# An antibody Fv against a small, acid-soluble spore protein

The starting design was an antibody Fv modelled against a largely helical patch of an alpha/beta-type small, acid-soluble spore protein. All structures and binding effects described here were computed, not measured.

Starting design: VH: QVQLVQSGAEVKKPGSSVKVSCKASGGTFSLMSISWVRQAPGQGLEYLGWIPVIMGIAKYNEKFKGRVTITADKSTSTAYMELSSLRSEDTAVYYCARSEILGDLVGAAMGYWGQGTMVTVSS VL: DVVMTQSPLSLPVTLGQPASISCRSSQSVNPNSVDPDLYWFQQRPGQSPRRLIYKISNRDSGVPDRFSGSGSGTDFTLKISRVEAEDVGVYYCMQDNGTLITFGQGTKLEIK

Target: MTSRKSSAEANEKQPAAYTAAELMAHAERLFGVREEVVRGALGPETAERYTVEEAANRITQFMKAKVK

Here is the predicted structure of the unmutated complex.
């Protein structure tokens, strides 16, 4: 069982995180999808932030669900 | 201190393929988009396609559909462009270029260019 | 598809005089983005292209202030207030609509 790191260590090592609005503004160049795909995958604009990897994973799952 | 270093010049026969590499250093590769542009002797710049590294799914100029394959290898921070069924008209210098998507200059395209790779197609 | 049309294609200029290069797009540049994605590149003889101007009017680091970009909609201009010998080369406008990048034909600037 892996112990949890302290908040200070996690903050120093965390990848940069971005708001949905920031990620949507760069949807095509960053993810190769339209802005509305990012909006659909991340949901309503909130204070929540995502790393690029977290956003990419959500976009991938969102696109799989929308295929049907 | 971003650098893009491309593979060396190549001489190819018609009908063969070429694969050009573009190694990125400086910055975070997964946050990059790598574009490929060529320039035939005495001609202008022609866009081939690009890849958002994080998603790994390239998009192409439709003019080259079926002949161009663009990939990225995150473990080596290297992008590749492969052009198949080469013709003499494919003789050109091939460039990779990096867009600054997030980080230094959000939303700015093609701020850093490789040195170019000359591909000569002749019989 | 967005077609970028530059004029003139050949631009002989006397040292110290101004130069102006026009770029016209077939559609408005990035009508849905926060900033229009219109760029100018310089390619000196034997070199890779170098970005001069991003997002219509922003000079890249190290670009002399004699270079300026302007325009909106479909009409864009690169100006050089006083041409110097080092400015010889080919200048390209470019648009990026997030899906496809399109270059103008290039404008060859020469000292006459």
């Amino acid at each position: 069982m892996t112990s949890r790191k302290s908040s200070a260590e996690a903050n120093e090592k965390q990848p940069a995180a971005y708001t949905a609005a920031e990620l949507m503004a760069h949807a095509e160049r960053l993810f190769g999808v339209r802005e509305e795909v990012v909006r659909g995958a991340l949901g309503p604009e909130t204070a929540e932030r995502y790393t690029v990897e977290e956003a990419a994973n959500r976009i991938t799952q969102f696109m799989k669900a929308k295929v049907k | 201190q971003v650098q893009l270093v491309q593979s060396g010049a190549e001489v190819k026969k018609p009908g063969s393929s070429v694969k050009v590499s573009c190694k990125a250093s400086g910055g975070t590769f997964s946050l990059m988009s790598i574009s490929w542009v060529r320039q035939a002797p005495g001609q202008g710049l022609e866009y081939l396609g690009w890849i958002p590294v994080i998603m790994g799914i390239a998009k192409y100029n439709e003019k080259f559909k079926g002949r161009v394959t663009i990939t990225a290898d995150k473990s080596t921070s290297t992008a590749y462009m492969e052009l198949s069924s080469l013709r003499s008209e494919d003789t050109a210098v091939y460039y990779c270029a990096r867009s600054e998507i997030l980080g230094d200059l959000v939303g700015a395209a093609m701020g850093y260019w490789g040195q170019g790779t000359m591909v000569t197609v002749s019989s | 598809d967005v077609v970028m049309t530059q004029s003139p294609l050949s631009l002989p200029v006397t040292l110290g005089q101004p130069a102006s290069i026009s770029c016209r797009s077939s559609q408005s540049v990035n009508p849905n983005s926060v900033d229009p994605d219109l760029y100018w590149f310089q390619q000196r003889p034997g070199q890779s292209p170098r970005r001069l101007i991003y997002k219509i009017s922003n000079r890249d680091s190290g670009v002399p202030d004699r270079f300026s970009g302007s325009g909106s909609g479909t009409d864009f201009t690169l100006k050089i207030s006083r041409v110097e010998a080092e400015d010889v080369g080919v200048y390209y406008c470019m648009q990026d609509n997030g899906t496809l990048i399109t270059f103008g034909q290039g404008t060859k600037l020469e000292i006459k």

Numbering is sequential along each chain, not by an antibody scheme.

Heavy-chain P52, I54 and M55 gathered around target F31, while heavy-chain I101 and L102 covered target H26 and L30. Target R29 formed salt bridges with light-chain D37 and D96. Each mutant was built from and compared with the best design so far, called the reference.

## The CDR-H3 edge

According to the prediction, heavy-chain I101F with light-chain G98N made the binder about as good as the reference at holding the target. The phenylalanine kept target H26 and R29 but lost L30, while the asparagine sat closer against target E28. These changes may have offset each other, and neither was kept.

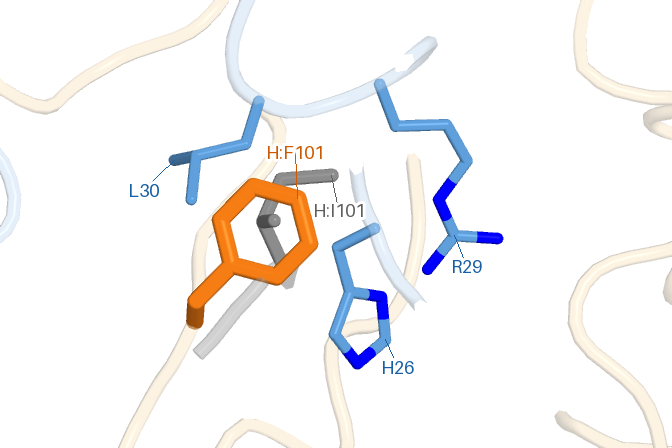
Heavy-chain I101F with target H26, R29 and L30, showing the old side chain in gray, the new in orange and target residues in blue. These views use one predicted model apiece and draw its polar contacts as dashes; the discussion ignores those that don't recur across predictions.

With heavy-chain I101L and G107Y in place, the binder appeared in the model to outbind the reference. The pose shifted, and position 101 retained only target L30. Position 107 traded a backbone hydrogen bond to target R29 for packing against it, and light-chain D96 gained a backbone hydrogen bond to that arginine. A better enclosure of R29 may explain the gain. This mutant became the reference.

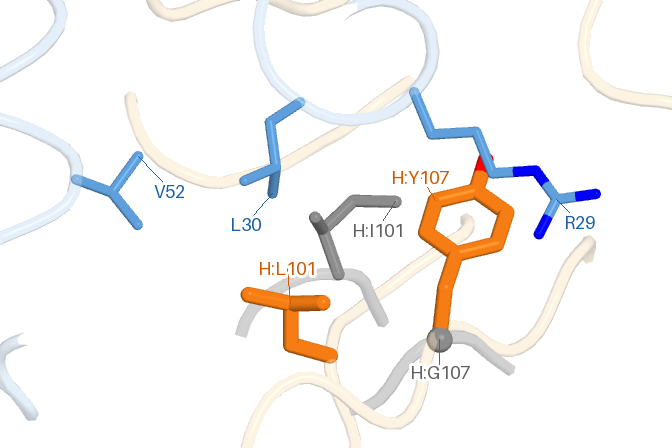
Heavy-chain I101L and G107Y with target R29, L30 and V52, the old binder overlaid on the new pose.

## CDR-H2 at target F31

Heavy-chain P52H with M55Q likely disfavored complex formation, and by a wide margin. Proline had rested on target F31, and methionine on F31, A56 and I59. The mutant could not be placed reliably, so its contacts were unknown, but polar side chains plausibly suited this hydrophobic patch poorly.

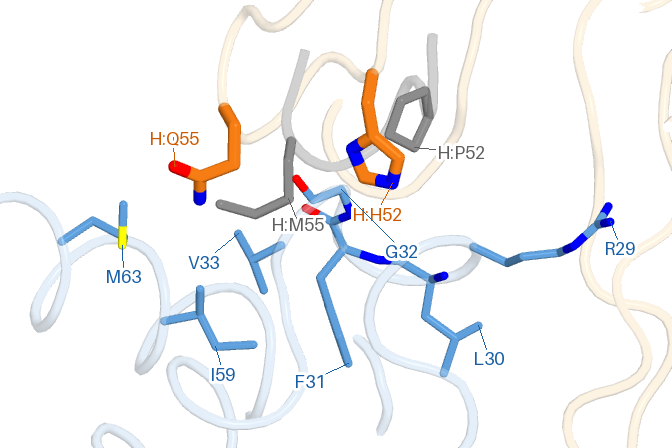
Heavy-chain P52H and M55Q with target residues including F31, I59 and M63.

## The loops around target H26 and R29

The expectation was that heavy-chain M32S with light-chain V34P left binding about unchanged. Heavy-chain position 32 made no lasting contact in either form. The proline gave up the valine's contacts with target A25 and H26, suggesting that these mattered little. The reference stood.

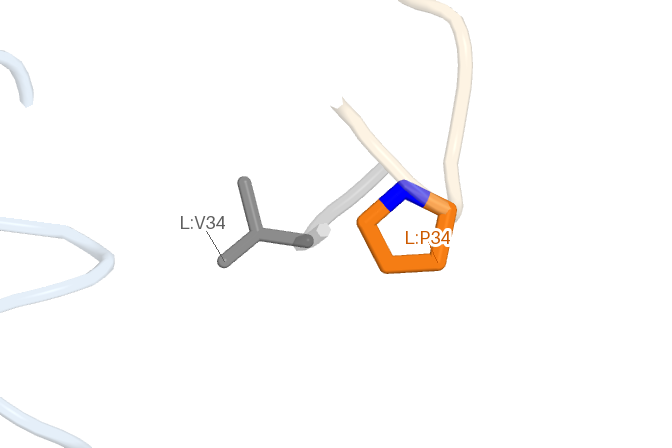
Light-chain V34P, the old binder overlaid on the new pose, with no target residue near enough to draw.

Against the target, the heavy-chain L101D and L105V form was predicted to perform worse than the reference. The aspartate lost target L30, while the shorter valine lost target Y18 and E22 and only grazed H26. The pose shifted. Lost hydrophobic packing was the probable cost, though the two mutations were not separated.

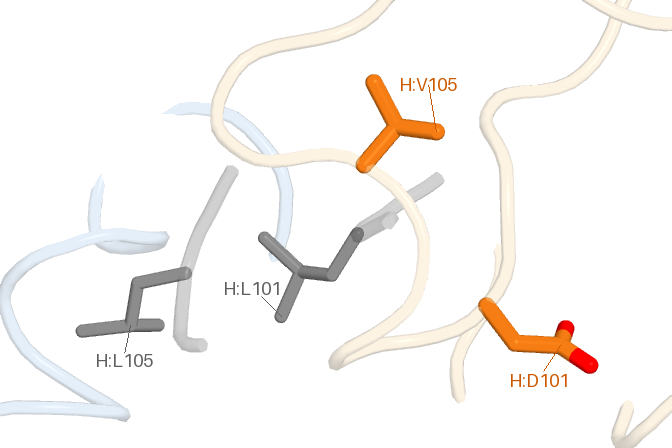
Heavy-chain L101D and L105V, the old binder overlaid on the new pose, with no target residue near enough to draw.

By the prediction, light-chain D35T with G98L made the binder little better or worse at holding the target. Threonine brushed target R29 where aspartate had made no stable contact, and leucine leaned on R29 where glycine had only skimmed it. The added contact brought no evident benefit, and both were dropped.

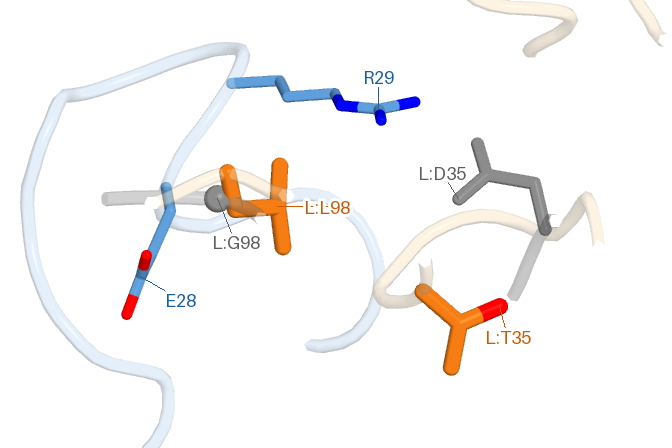
Light-chain D35T and G98L with target E28 and R29.

With heavy-chain D104G and light-chain S33G in place, the modelled binder appeared to match the reference. Neither original residue had engaged the target steadily. Heavy-chain G104 gained a backbone hydrogen bond to target Y18, perhaps offset by glycine's flexibility, while light-chain G33 stayed uninvolved. Neither was retained.

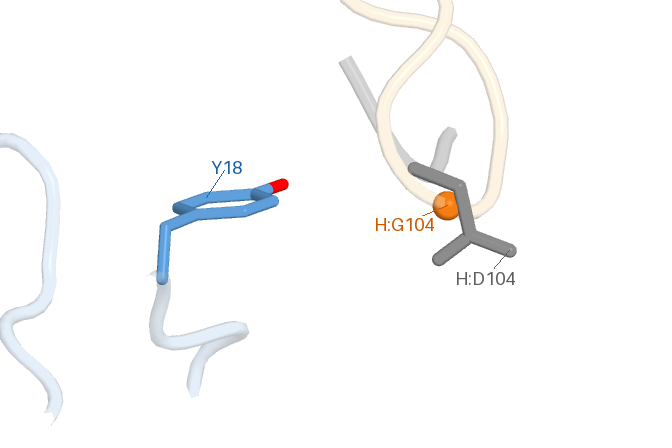
Heavy-chain D104G with target Y18.

## The flanks of CDR-H2

Heavy-chain I54Y with K59R was predicted to disfavor complex formation strongly. Tyrosine kept target E53 and A56 and hydrogen-bonded to N57, but lost F31. Arginine kept the hydrogen bond to the backbone of target G32, lost the packing there and added a salt bridge to E28. The new polar contacts apparently could not replace the lost packing, though either mutation could have been responsible.

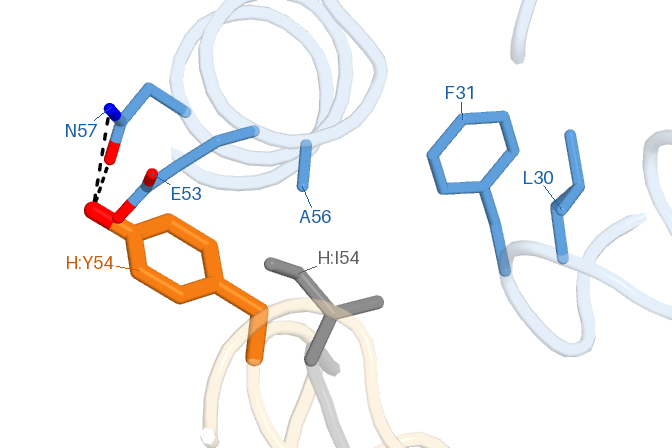
Heavy-chain I54Y with target L30, F31, E53, A56 and N57.

## The surroundings of target R29 and V52

The expectation for heavy-chain Y107F with light-chain V34P was essentially unchanged binding. Phenylalanine lay against target R29 as tyrosine had, suggesting that the hydroxyl was dispensable. Proline lost target H26 and only skimmed A25. The reference stayed.

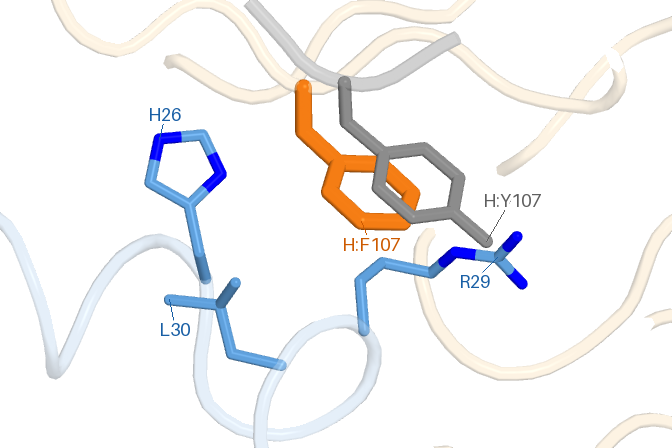
Heavy-chain Y107F with target H26, R29 and L30.

The light-chain V34Q and N97Y form performed on a par with the reference in the prediction. Glutamine let go of target A25 and H26, and position 97 remained at the fringe of target R29. In a shifted pose, heavy-chain W50 met target G32 and light-chain D37 pressed against R29, possibly compensating. Neither mutation went forward.

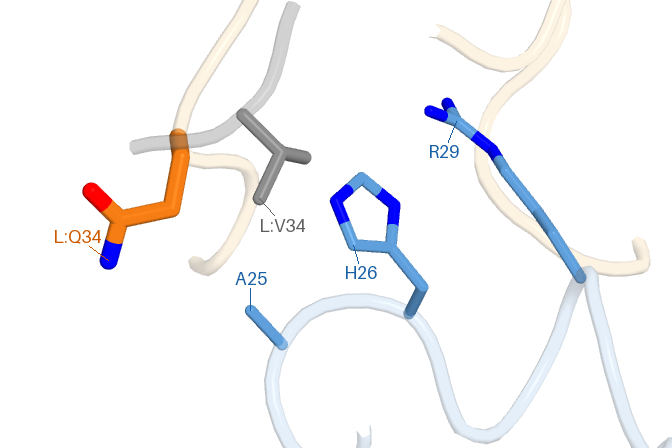
Light-chain V34Q with target A25, H26 and R29.

According to the prediction, heavy-chain S33L with light-chain G98A made the binder better at holding the target. Leucine settled against target R29, which serine had scarcely reached, while alanine kept glycine's faint contacts with target E28 and R29. Heavy-chain P52 gained R29, and heavy-chain I57 gained target G32 as heavy-chain K59 lost it. The contacts pointed to closer packing around R29, although neither mutation was tested alone. This mutant became the reference.

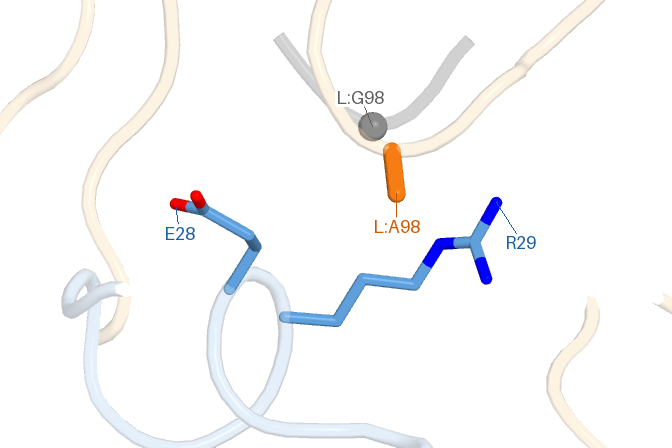
Light-chain G98A with target E28 and R29.

With heavy-chain L31W and light-chain D96E in place, the modelled binder appeared to fall far short of the reference. Tryptophan still contacted target V52. Glutamate kept the salt bridge to target R29 but lost the backbone hydrogen bond. The longer acid may have disturbed that geometry, or the tryptophan may have been too bulky; the contacts alone hardly explained so large a drop.

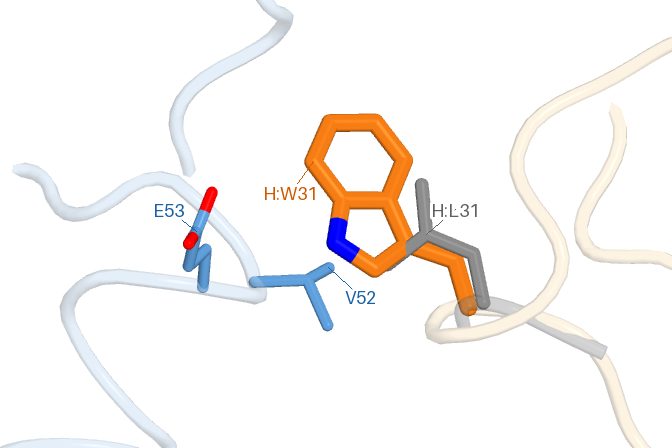
Heavy-chain L31W with target V52 and E53.

## The heavy-chain loops along target H26 to G32

Heavy-chain I57A with Y107F likely disfavored complex formation. Alanine no longer reached target G32, and heavy-chain P52 lost target R29, although phenylalanine still lay against that arginine. Since Y107F had been tolerated in an earlier pairing, shortening position 57 was the more probable cause.

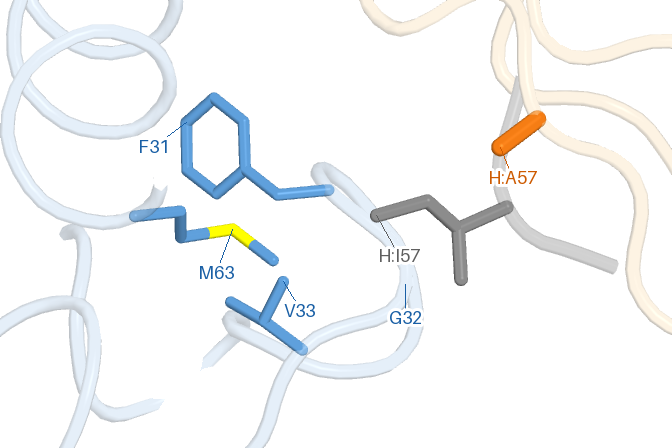
Heavy-chain I57A with target F31, G32, V33 and M63.

The expectation was that heavy-chain L101I with Y107E strengthened binding. The restored isoleucine contacted target R29 as well as L30, while glutamate left R29 and only grazed H26. Heavy-chain L102 took up target Y18, H26 and L30 as heavy-chain L105 released Y18 and E22. The gain may have come from this repacking of the loop, since the glutamate formed no salt bridge. This mutant became the reference.

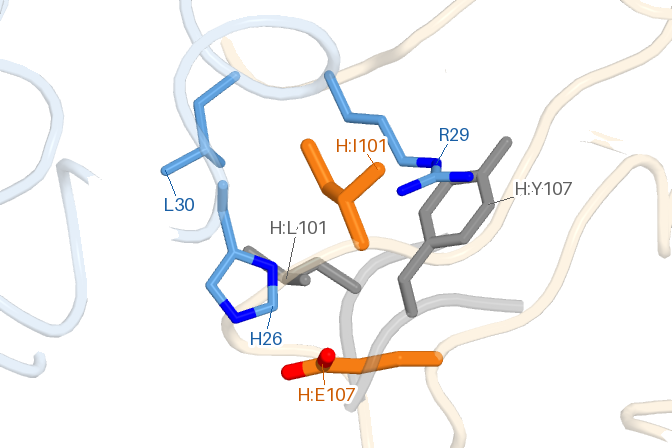
Heavy-chain L101I and Y107E with target H26, R29 and L30.

Against the target, the form with heavy-chain I57L and light-chain D35K was computed to perform worse than the reference. Leucine exchanged firm contact with target G32 for glancing ones with F31, G32, V33 and M63. Lysine, unlike the aspartate, approached target H26 and R29, possibly bringing like charges together. The pose shifted: heavy-chain L105 gained contacts, but heavy-chain P52 lost target G32, L102 lost target Y18, and K59 lost the salt bridge it had by then formed with target E28.

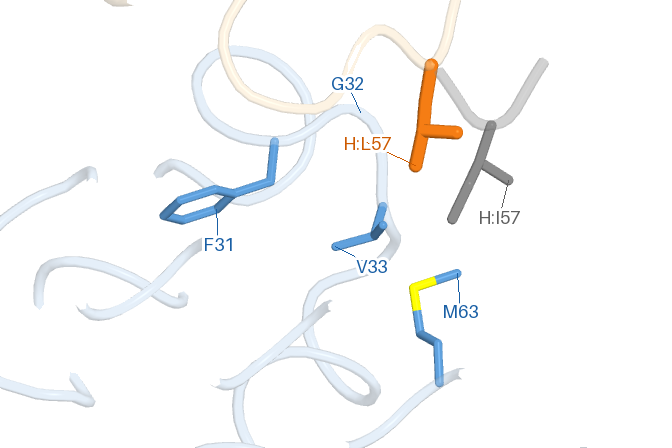
Heavy-chain I57L with target F31, G32, V33 and M63.

According to the prediction, heavy-chain P52E with K59T made the binder far worse at holding the target. Proline had nestled against target R29 through G32, and lysine had paired with target E28. No dependable pose emerged for the mutant. Placing an acid beside F31 and removing the partner of E28 were both plausible costs.

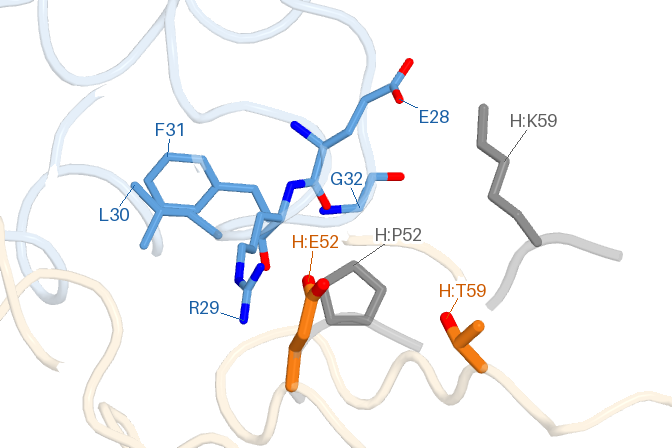
Heavy-chain P52E and K59T with target E28 through G32.

## The whole interface

The best design in the series carried heavy-chain S33L and G107E and light-chain G98A, with heavy-chain position 101 back at isoleucine. It was predicted to bind far better than the start, and its interface was modelled with confidence.

Final design: VH: QVQLVQSGAEVKKPGSSVKVSCKASGGTFSLMLISWVRQAPGQGLEYLGWIPVIMGIAKYNEKFKGRVTITADKSTSTAYMELSSLRSEDTAVYYCARSEILGDLVEAAMGYWGQGTMVTVSS VL: DVVMTQSPLSLPVTLGQPASISCRSSQSVNPNSVDPDLYWFQQRPGQSPRRLIYKISNRDSGVPDRFSGSGSGTDFTLKISRVEAEDVGVYYCMQDNATLITFGQGTKLEIK

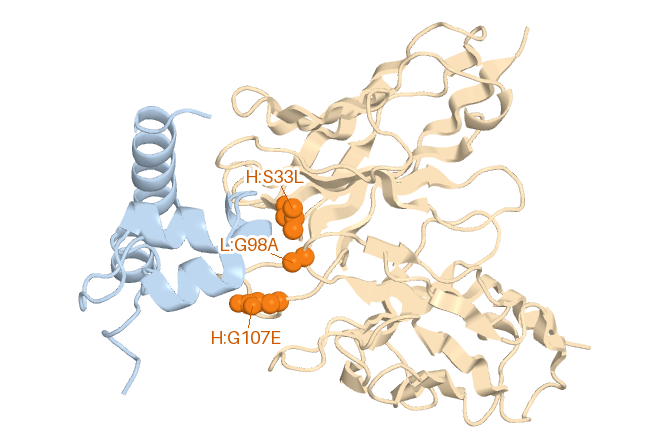
The final complex, with the target in pale blue, the binder in pale orange and side chains that differ from the start as orange spheres.

The predictions favored hydrophobic cover for two target patches. Heavy-chain P52, I54 and M55 covered target F31, A56 and I59, flanked by heavy-chain I57 at target G32 and heavy-chain L31 at target V52. Aliphatic heavy-chain I101 and L102 covered target L30, H26 and Y18. Target R29 was best served by packing from heavy-chain L33 and W50 and by a short acid, light-chain D96, with the small light-chain A98 against neighbouring target E28. Light-chain positions 34 and 98 and heavy-chain position 107 tolerated varied side chains.

Because the mutations came in pairs, individual warnings remained inferences. The predictions argued against polar or charged residues at heavy-chain 52, 55 and 101, large aromatics at heavy-chain 31 and 54, shortening or reshaping heavy-chain I57, and lengthening light-chain D96.